Interface edits in a nanobody designed against a bacterial NifU-domain protein

The target is a bacterial NIF system FeS cluster assembly NifU N-terminal domain-containing protein.

Target sequence: MKYSDKVMQHFNSPHNCGHLDDYHGIGQIGDPGCGDFVEMTVHISADNQKVEKIRYRIKGCPAAIATTSITSVMAEGLQIEDALKITDQQVVDALDGLPESKIHCSLLAVRALQLAVQDAILKRLFRKAGIVSSDAEFEQLKKDGRLSEYLGLQTGEIGHNCDGSCEVSGTKC

Starting nanobody, numbered sequentially along the chain: QLQLVESGGGLVQAGGSMRLSCAASRNTDYYVRGWHRQAPGKQRELVAKIFEKVPMYADSVKGRFTISRDNTKNTVYLQMNSLKVEDTAVYYCAARDTETDEEYWGQGTQVTVSS

Predicted structure:
Amino acid sequence: MKYSDKVMQHFNSPHNCGHLDDYHGIGQIGDPGCGDFVEMTVHISADNQKVEKIRYRIKGCPAAIATTSITSVMAEGLQIEDALKITDQQVVDALDGLPESKIHCSLLAVRALQLAVQDAILKRLFRKAGIVSSDAEFEQLKKDGRLSEYLGLQTGEIGHNCDGSCEVSGTKC
Amino acid sequence: QLQLVESGGGLVQAGGSMRLSCAASRNTDYYVRGWHRQAPGKQRELVAKIFEKVPMYADSVKGRFTISRDNTKNTVYLQMNSLKVEDTAVYYCAARDTETDEEYWGQGTQVTVSS
Repeated sequence: MKYSDKVMQHFNSPHNCGHLDDYHGIGQIGDPGCGDFVEMTVHISADNQKVEKIRYRIKGCPAAIATTSITSVMAEGLQIEDALKITDQQVVDALDGLPESKIHCSLLAVRALQLAVQDAILKRLFRKAGIVSSDAEFEQLKKDGRLSEYLGLQTGEIGHNCDGSCEVSGTKC
Repeated sequence: QLQLVESGGGLVQAGGSMRLSCAASRNTDYYVRGWHRQAPGKQRELVAKIFEKVPMYADSVKGRFTISRDNTKNTVYLQMNSLKVEDTAVYYCAARDTETDEEYWGQGTQVTVSS
């Protein structure tokens, strides 16, 4: 397996490693027991306009670590709308490419970012709407798989996912 | 400790072009370098940033502005084309150490776009 110099630089010295104990939103992709796992925590601005800070914990191959590292740097400081537009192809290009068998690792990073930002926004919405009165209450709804009961028009897709995580097939970097 | 010095601002007609420069007092190869702007009565906003040759832009400037860097001079440039009156602002260069999150800012340079 041959990685670019940029992949190896990020793998050896990943940026934004860690966890925001006071996170506003959290996104998790993968399975910590049997493969790649990404957990991304974010702070977003009070006006829901900007991604202020990103930290992540990760278990995975050099490609998974490097894609998550560069994605976190690309997204920090952006307007939320712009951060959510970051594509897996942009991440791959930023690392001067990935081996074909590892291209899906950029999807893990981008999805973890999207989940973390969406989590923060949804939690604020639930609190504003009075559906929950605390962050702990929101987390309990997620844990119980009950967020879909309150999302209104039911997309038809989410109601059967009761563990609160979104898994992406092929997360093995 | 890290000093950033902007240059290149001024008055320009709508539709015109202008290039801003930001020289750093020492090596910033592993910093996020960027430009922010603040129009009168508005919050300061990110215009463009660059990290390891990867630029990111605010939607309002995509296709019109280009950020670039010359590491031999520790200098970052913002090429601004097709300028609009709404681009009128004080432009600040910035650098952020990704290890410590320490931020450094230039003094600001006025860009005024007249119709």

Binding has not been measured; all structures and outcomes here are computed predictions.

The first candidate carries E52L/V54Y in CDR2, where binder E52 hydrogen-bonds to target H10 and binder V54 rests against target M74 and A94. As far as predicted binding goes, the pair is detrimental, and the starting design remains the parent sequence. The variant cannot be placed reliably. Leucine cannot keep the hydrogen bond, and tyrosine may be too bulky for the valine site.

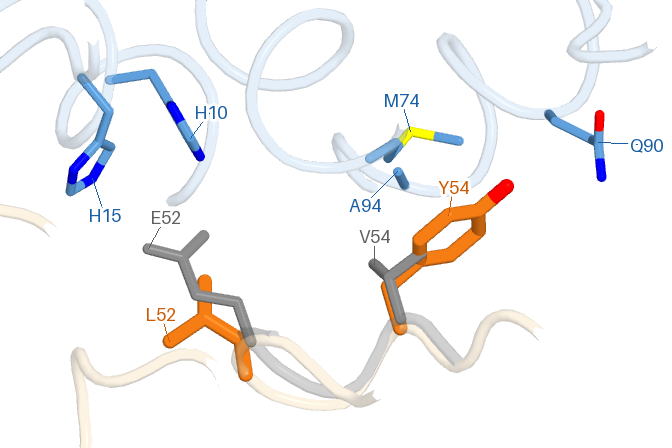
E52L/V54Y overlaid on the parent pose, with old side chains gray, new ones orange, and target H10, H15, M74 and A94 blue. In every panel, a dashed line is a polar contact in that particular model; the discussion ignores those that don't recur across predictions.

K49M/T98G replaces CDR2 residue K49, which hydrogen-bonds to the backbone of target V73, M74 and E76, and CDR3 residue T98, which hydrogen-bonds to target H15. When assessed, the binder is predicted to underperform the parent sequence. Its pose is uncertain, but neither new side chain can donate a hydrogen bond, so either loss could be responsible.

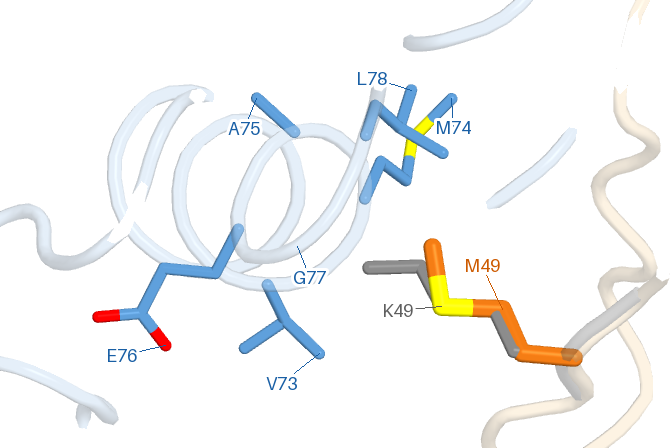
K49M overlaid on the parent pose beside target V73 through L78.

E52D shortens the binder acid that hydrogen-bonds to target H10. Against the parent sequence, this variant wins on predicted affinity, and the edit is carried forward. D52 now lies against target K6 and forms a salt bridge with it. The shorter side chain seems to place the same negative charge beside a more complementary partner.

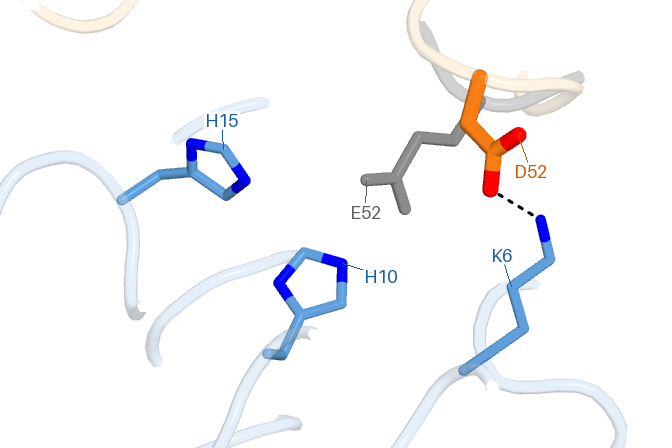
E52D with target K6, H10 and H15.

K49Y/D52E/T98L reverts the aspartate paired with target K6 and replaces the residues bonded to target H15 and the target backbone around M74. For modelled binding, the combination is strongly detrimental and is dropped. No dependable pose emerges. The reversion undoes a known gain, and tyrosine and leucine are probably poor substitutes for the lysine amine and threonine hydroxyl.

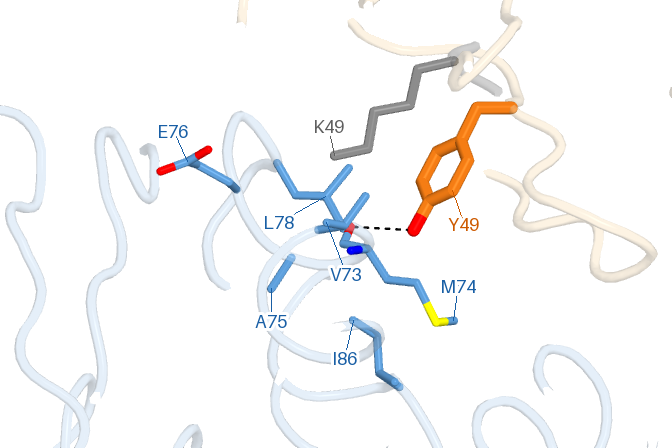
K49Y with target V73, M74, E76 and L78.

Y57F/R96Y alters CDR2 residue Y57, which grazes target D82, and CDR3 residue R96, which has no stable contact in this parent sequence. The binder is predicted to underperform the parent sequence by a wide margin, and its placement is unresolved. These sparse contacts do not explain the drop, although R96 pairs with target E76 in the starting design, so its charge may matter.

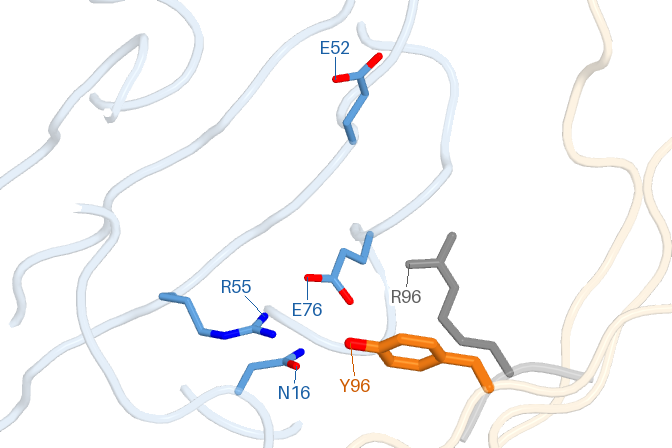
R96Y with target N16, E52, R55 and E76.

Y30D/F51L changes CDR1 residue Y30, which has no persistent partner, and CDR2 residue F51, whose ring sits against target H15, I70 and V73. Against the parent sequence, the variant loses heavily on predicted affinity. Its contacts cannot be assigned, but leucine may cover this largely nonpolar patch less well than phenylalanine.

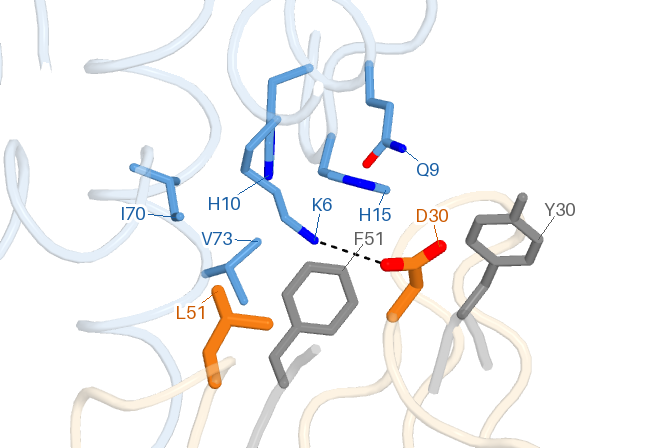
Y30D/F51L with target Q9, H10, H15, I70 and V73.

D52Q/M56R/A58N falls within CDR2. D52 pairs with target K6, M56 nestles against target M74, L78 and I86, and A58 brushes target D82. Where binding is concerned, the set is predicted to be highly detrimental and is not kept. The model finds no clear binding mode. Plausible costs are the missing salt bridge and an arginine charge facing a hydrophobic surface.

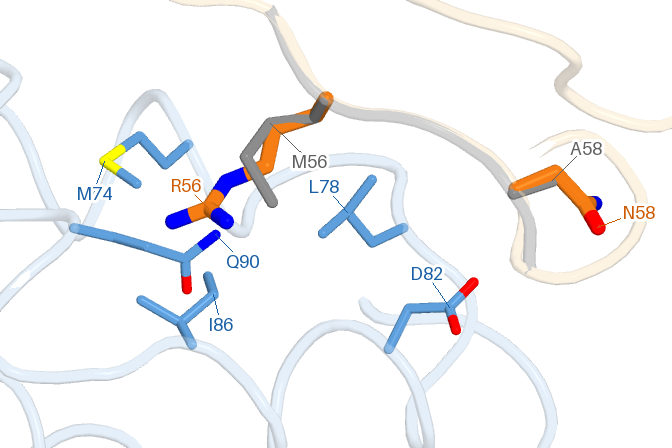
M56R/A58N overlaid on the parent pose near target M74, L78, D82 and I86.

E99H/E102D changes CDR3, where E99 only skims target S13 and E102 makes no lasting contact. On assessment, the binder is predicted to outperform the parent sequence by far, and both edits are carried forward. H99 lies against target S13 and H15 and hydrogen-bonds to both, as well as to the S13 backbone, while D102 stays unengaged. Binder T98 gains a backbone-to-backbone bond with target N16 and binder F51 reaches target H10, though binder R96 nears the like charge of target R55. Histidine's flat, polar ring appears well suited to this target loop, but neither edit is tested alone.

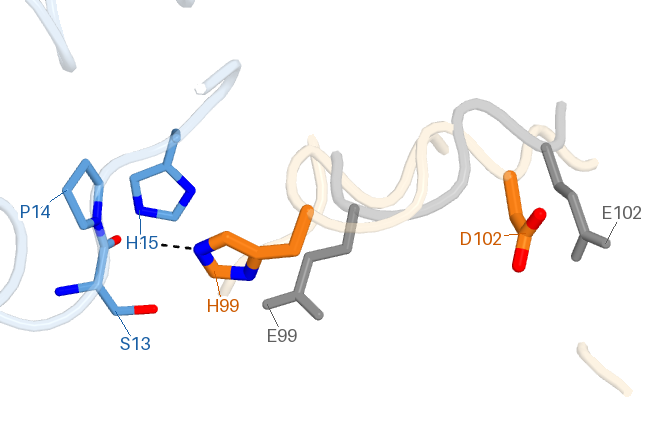
E99H/E102D with target S13, P14 and H15.

K49W/D52W/A58Y puts aromatics at the CDR2 positions that bond to the target backbone around M74, pair with target K6 and lightly touch target D82. The variant loses to the parent sequence by a large margin on computed affinity. It has no settled pose; the rings remove charges that had partners and may also crowd the interface.

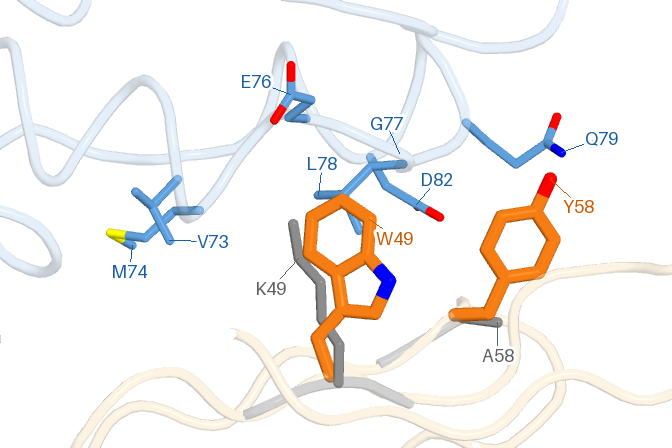
K49W/A58Y overlaid on the parent pose near target V73, M74, E76, L78 and D82.

D29A/R33V removes charges from CDR1 positions that have no consistent contact with the target. As far as predicted binding goes, the pair is about neutral, and the parent sequence is retained. The new residues are also unengaged, which fits the outcome, although binder H99 adds a hydrogen bond to the backbone of target P14.

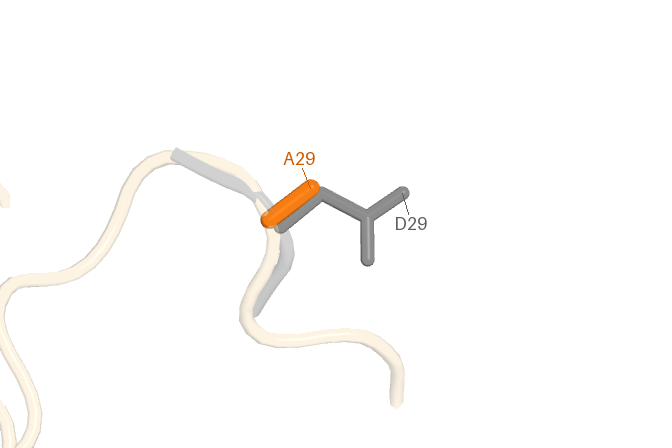
D29A, with no target residue close enough to be drawn.

K53R/D101A edits binder K53 in CDR2, which forms a salt bridge with target D96, and binder D101 in CDR3, which bridges to R55 and K53 of the target. Once modelled, the binder underperforms the parent sequence. R53 keeps its bridge but approaches the positive target K6, A101 scarcely reaches target R55, and binder F51 loses target H10. Both repulsion and lost charge pairing could contribute.

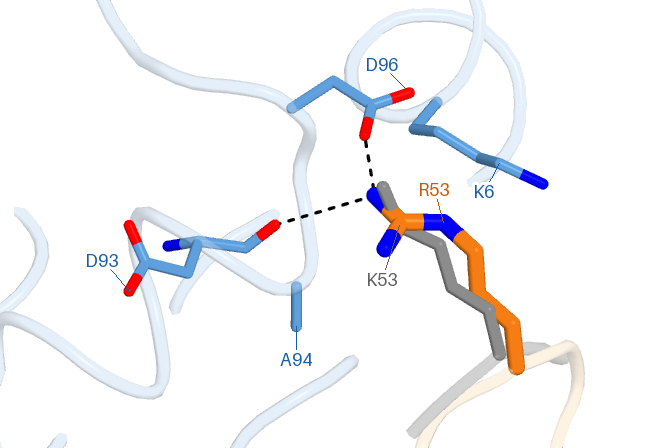
Binder edit K53R with target K6, D93, A94 and D96.

K53T replaces the same binder lysine, the partner of target D96, with a small polar residue. Against the parent sequence, the variant roughly ties on predicted affinity and is not adopted. T53 hydrogen-bonds to target K6, while binder L46 and D52 lose their packing against target L78 and K6, respectively. The bridge to target D96 thus appears dispensable, or is offset by the new bond.

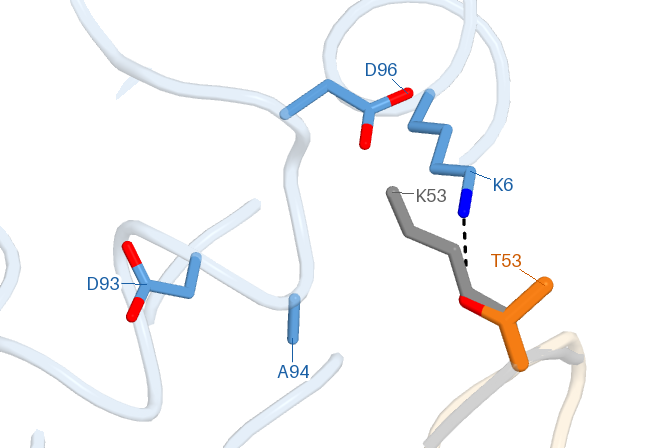
Binder edit K53T with target K6, D93, A94 and D96.

F51L/K53D replaces the ring lying against target H10, H15, I70 and V73 and reverses the charge facing target D96. For expected binding, the pair is detrimental. L51 retains only target H15 and V73, and D53 just grazes target K6. Binder L46 and K49 both leave target L78, and K49 loses its bond to the target M74 backbone. Despite added contacts from binder D59 and H99, the smaller leucine, the reversed charge or both seem to loosen the fit of CDR2.

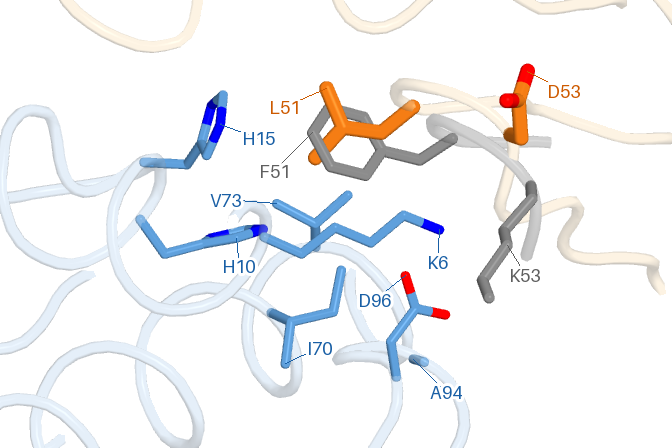
F51L/K53D with target K6, H10, H15, I70, V73 and D96.

T98H enlarges the CDR3 residue that touches and hydrogen-bonds to target H15 and pairs backbones with target N16. When assessed, the binder is predicted to fall far short of the parent sequence. No reliable pose results, but the single edit isolates position 98. A histidine ring probably cannot fit where the compact threonine holds the two chains close together.

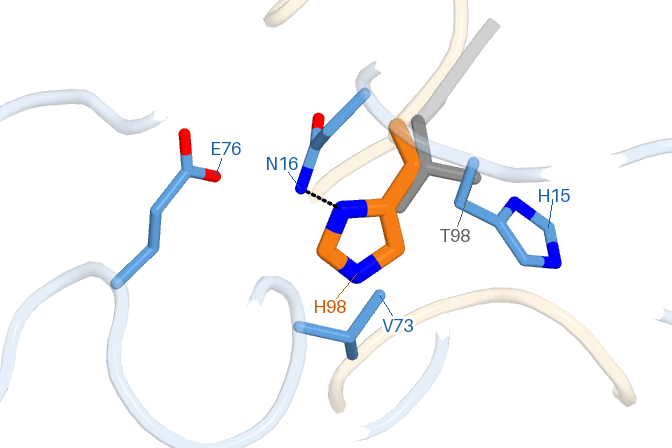
T98H with target H15, N16, V73 and E76.

K49I/F51I replaces both the lysine bonded to the target backbone around M74 and the ring covering target I70 and V73. Against the parent sequence, the variant loses badly on modelled affinity. Its position on the target is undetermined. Isoleucine offers neither an amine for backbone carbonyls nor a broad aromatic face, and either lack may count.

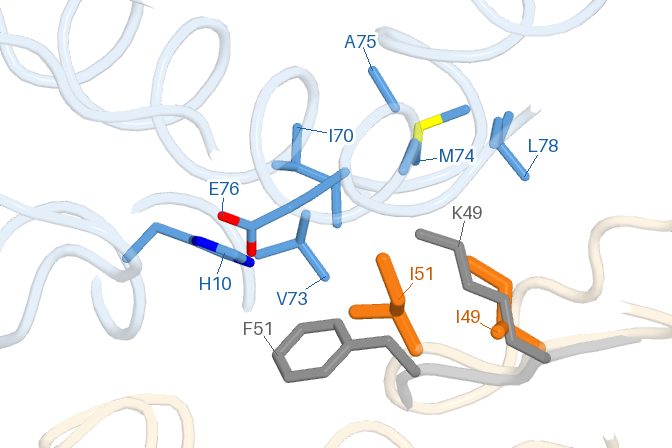
K49I/F51I overlaid on the parent pose near target H10, I70, V73, M74 and E76.

Y30D/Y31L/R33V reworks CDR1, where Y30 brushes target Q9 and H15 while Y31 and R33 have no stable partners. As far as predicted binding goes, the set is beneficial, and all three edits are carried forward. None of the new residues engages the target steadily. Binder T98 trades its backbone bond with target N16 for packing, binder H99 trades its hydrogen bond to target H15 for one to the target P14 backbone, and binder K53 loses its bridge to target D96. These shifts do not clearly explain the gain, which may come indirectly from loop shape.

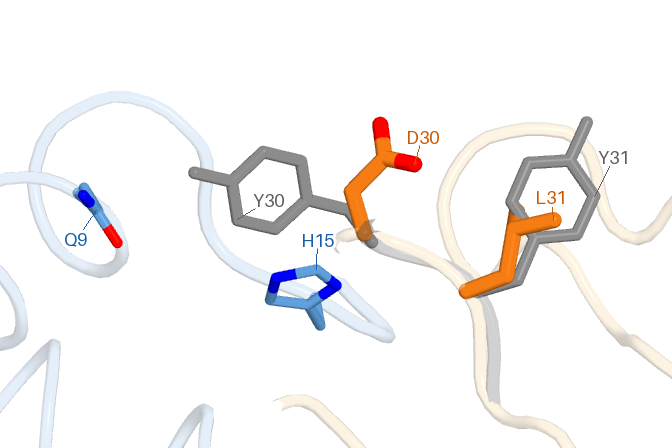
Y30D/Y31L with target Q9 and H15.

F51M substitutes a flexible chain for the ring that now contacts target H15, I70 and V73. In the prediction, the binder greatly underperforms the parent sequence. M51 keeps target H15 and V73 but misses I70, as leucine does, and binder V54 loses target M74. Hydrophobicity alone seems insufficient here; the ring's breadth and rigidity probably matter.

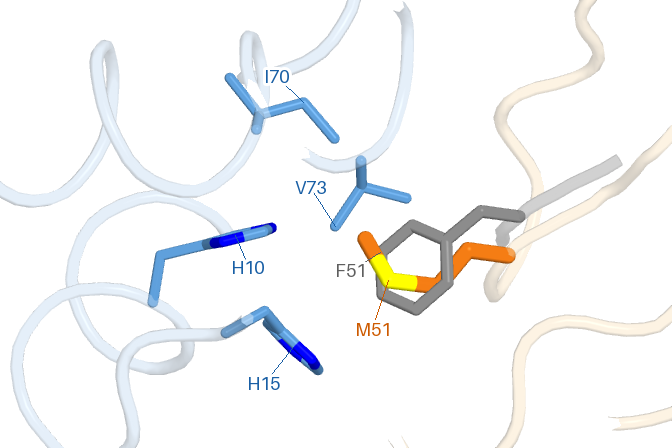
F51M with target H10, H15, I70 and V73.

F51N/V54I puts a small amide in place of that ring and enlarges the valine resting against target M74 and A94. Against the parent sequence, the variant loses heavily on predicted affinity and is discarded. It yields no trustworthy pose. Asparagine is likely too small and polar for target I70 and V73, though the effect of V54I cannot be separated.

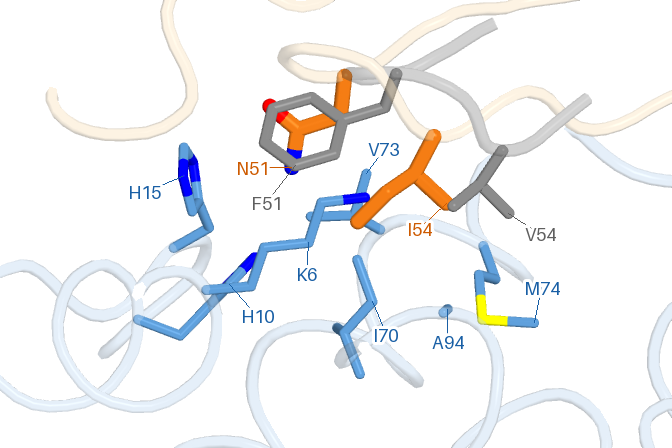
F51N/V54I with target H15, I70, V73, M74 and A94.

The best design overall carries Y30D/Y31L/R33V/E52D/E99H/E102D. It is predicted to bind far better than the starting nanobody, and its interface is modelled with confidence.

Final sequence: QLQLVESGGGLVQAGGSMRLSCAASRNTDDLVVGWHRQAPGKQRELVAKIFDKVPMYADSVKGRFTISRDNTKNTVYLQMNSLKVEDTAVYYCAARDTHTDDEYWGQGTQVTVSS

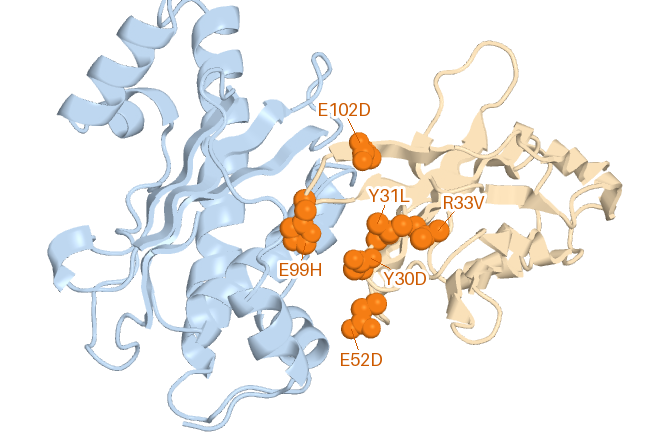
The final complex, with the target pale blue, the binder pale orange and the side chains that differ from the start as orange spheres.

The predictions favor a binder that meets this target mainly through CDR2 and CDR3. In CDR2, they favor lysine at 49 for the backbone of target V73, M74 and E76, phenylalanine at 51 across target H15, I70 and V73, and the short acid aspartate at 52 for target K6. Nonpolar binder V54 and M56, with framework L46, cover target M74, L78, I86 and A94. In CDR3, compact, polar T98 and H99 suit the target loop from S13 to N16. Salt bridges from binder D59, R96 and D101 to target K85, E76 and R55, respectively, complete the interface.

The predictions disfavor nonaromatic residues at binder position 51 and added bulk at 98. Candidates that replace binder K49, enlarge V54, put a charge at 56, or remove the charge at 96 or 101 also fare worse, although those edits are tested only in combination. Binder position 53, which accepts threonine, and the edited CDR1 positions appear to leave the most room for variation.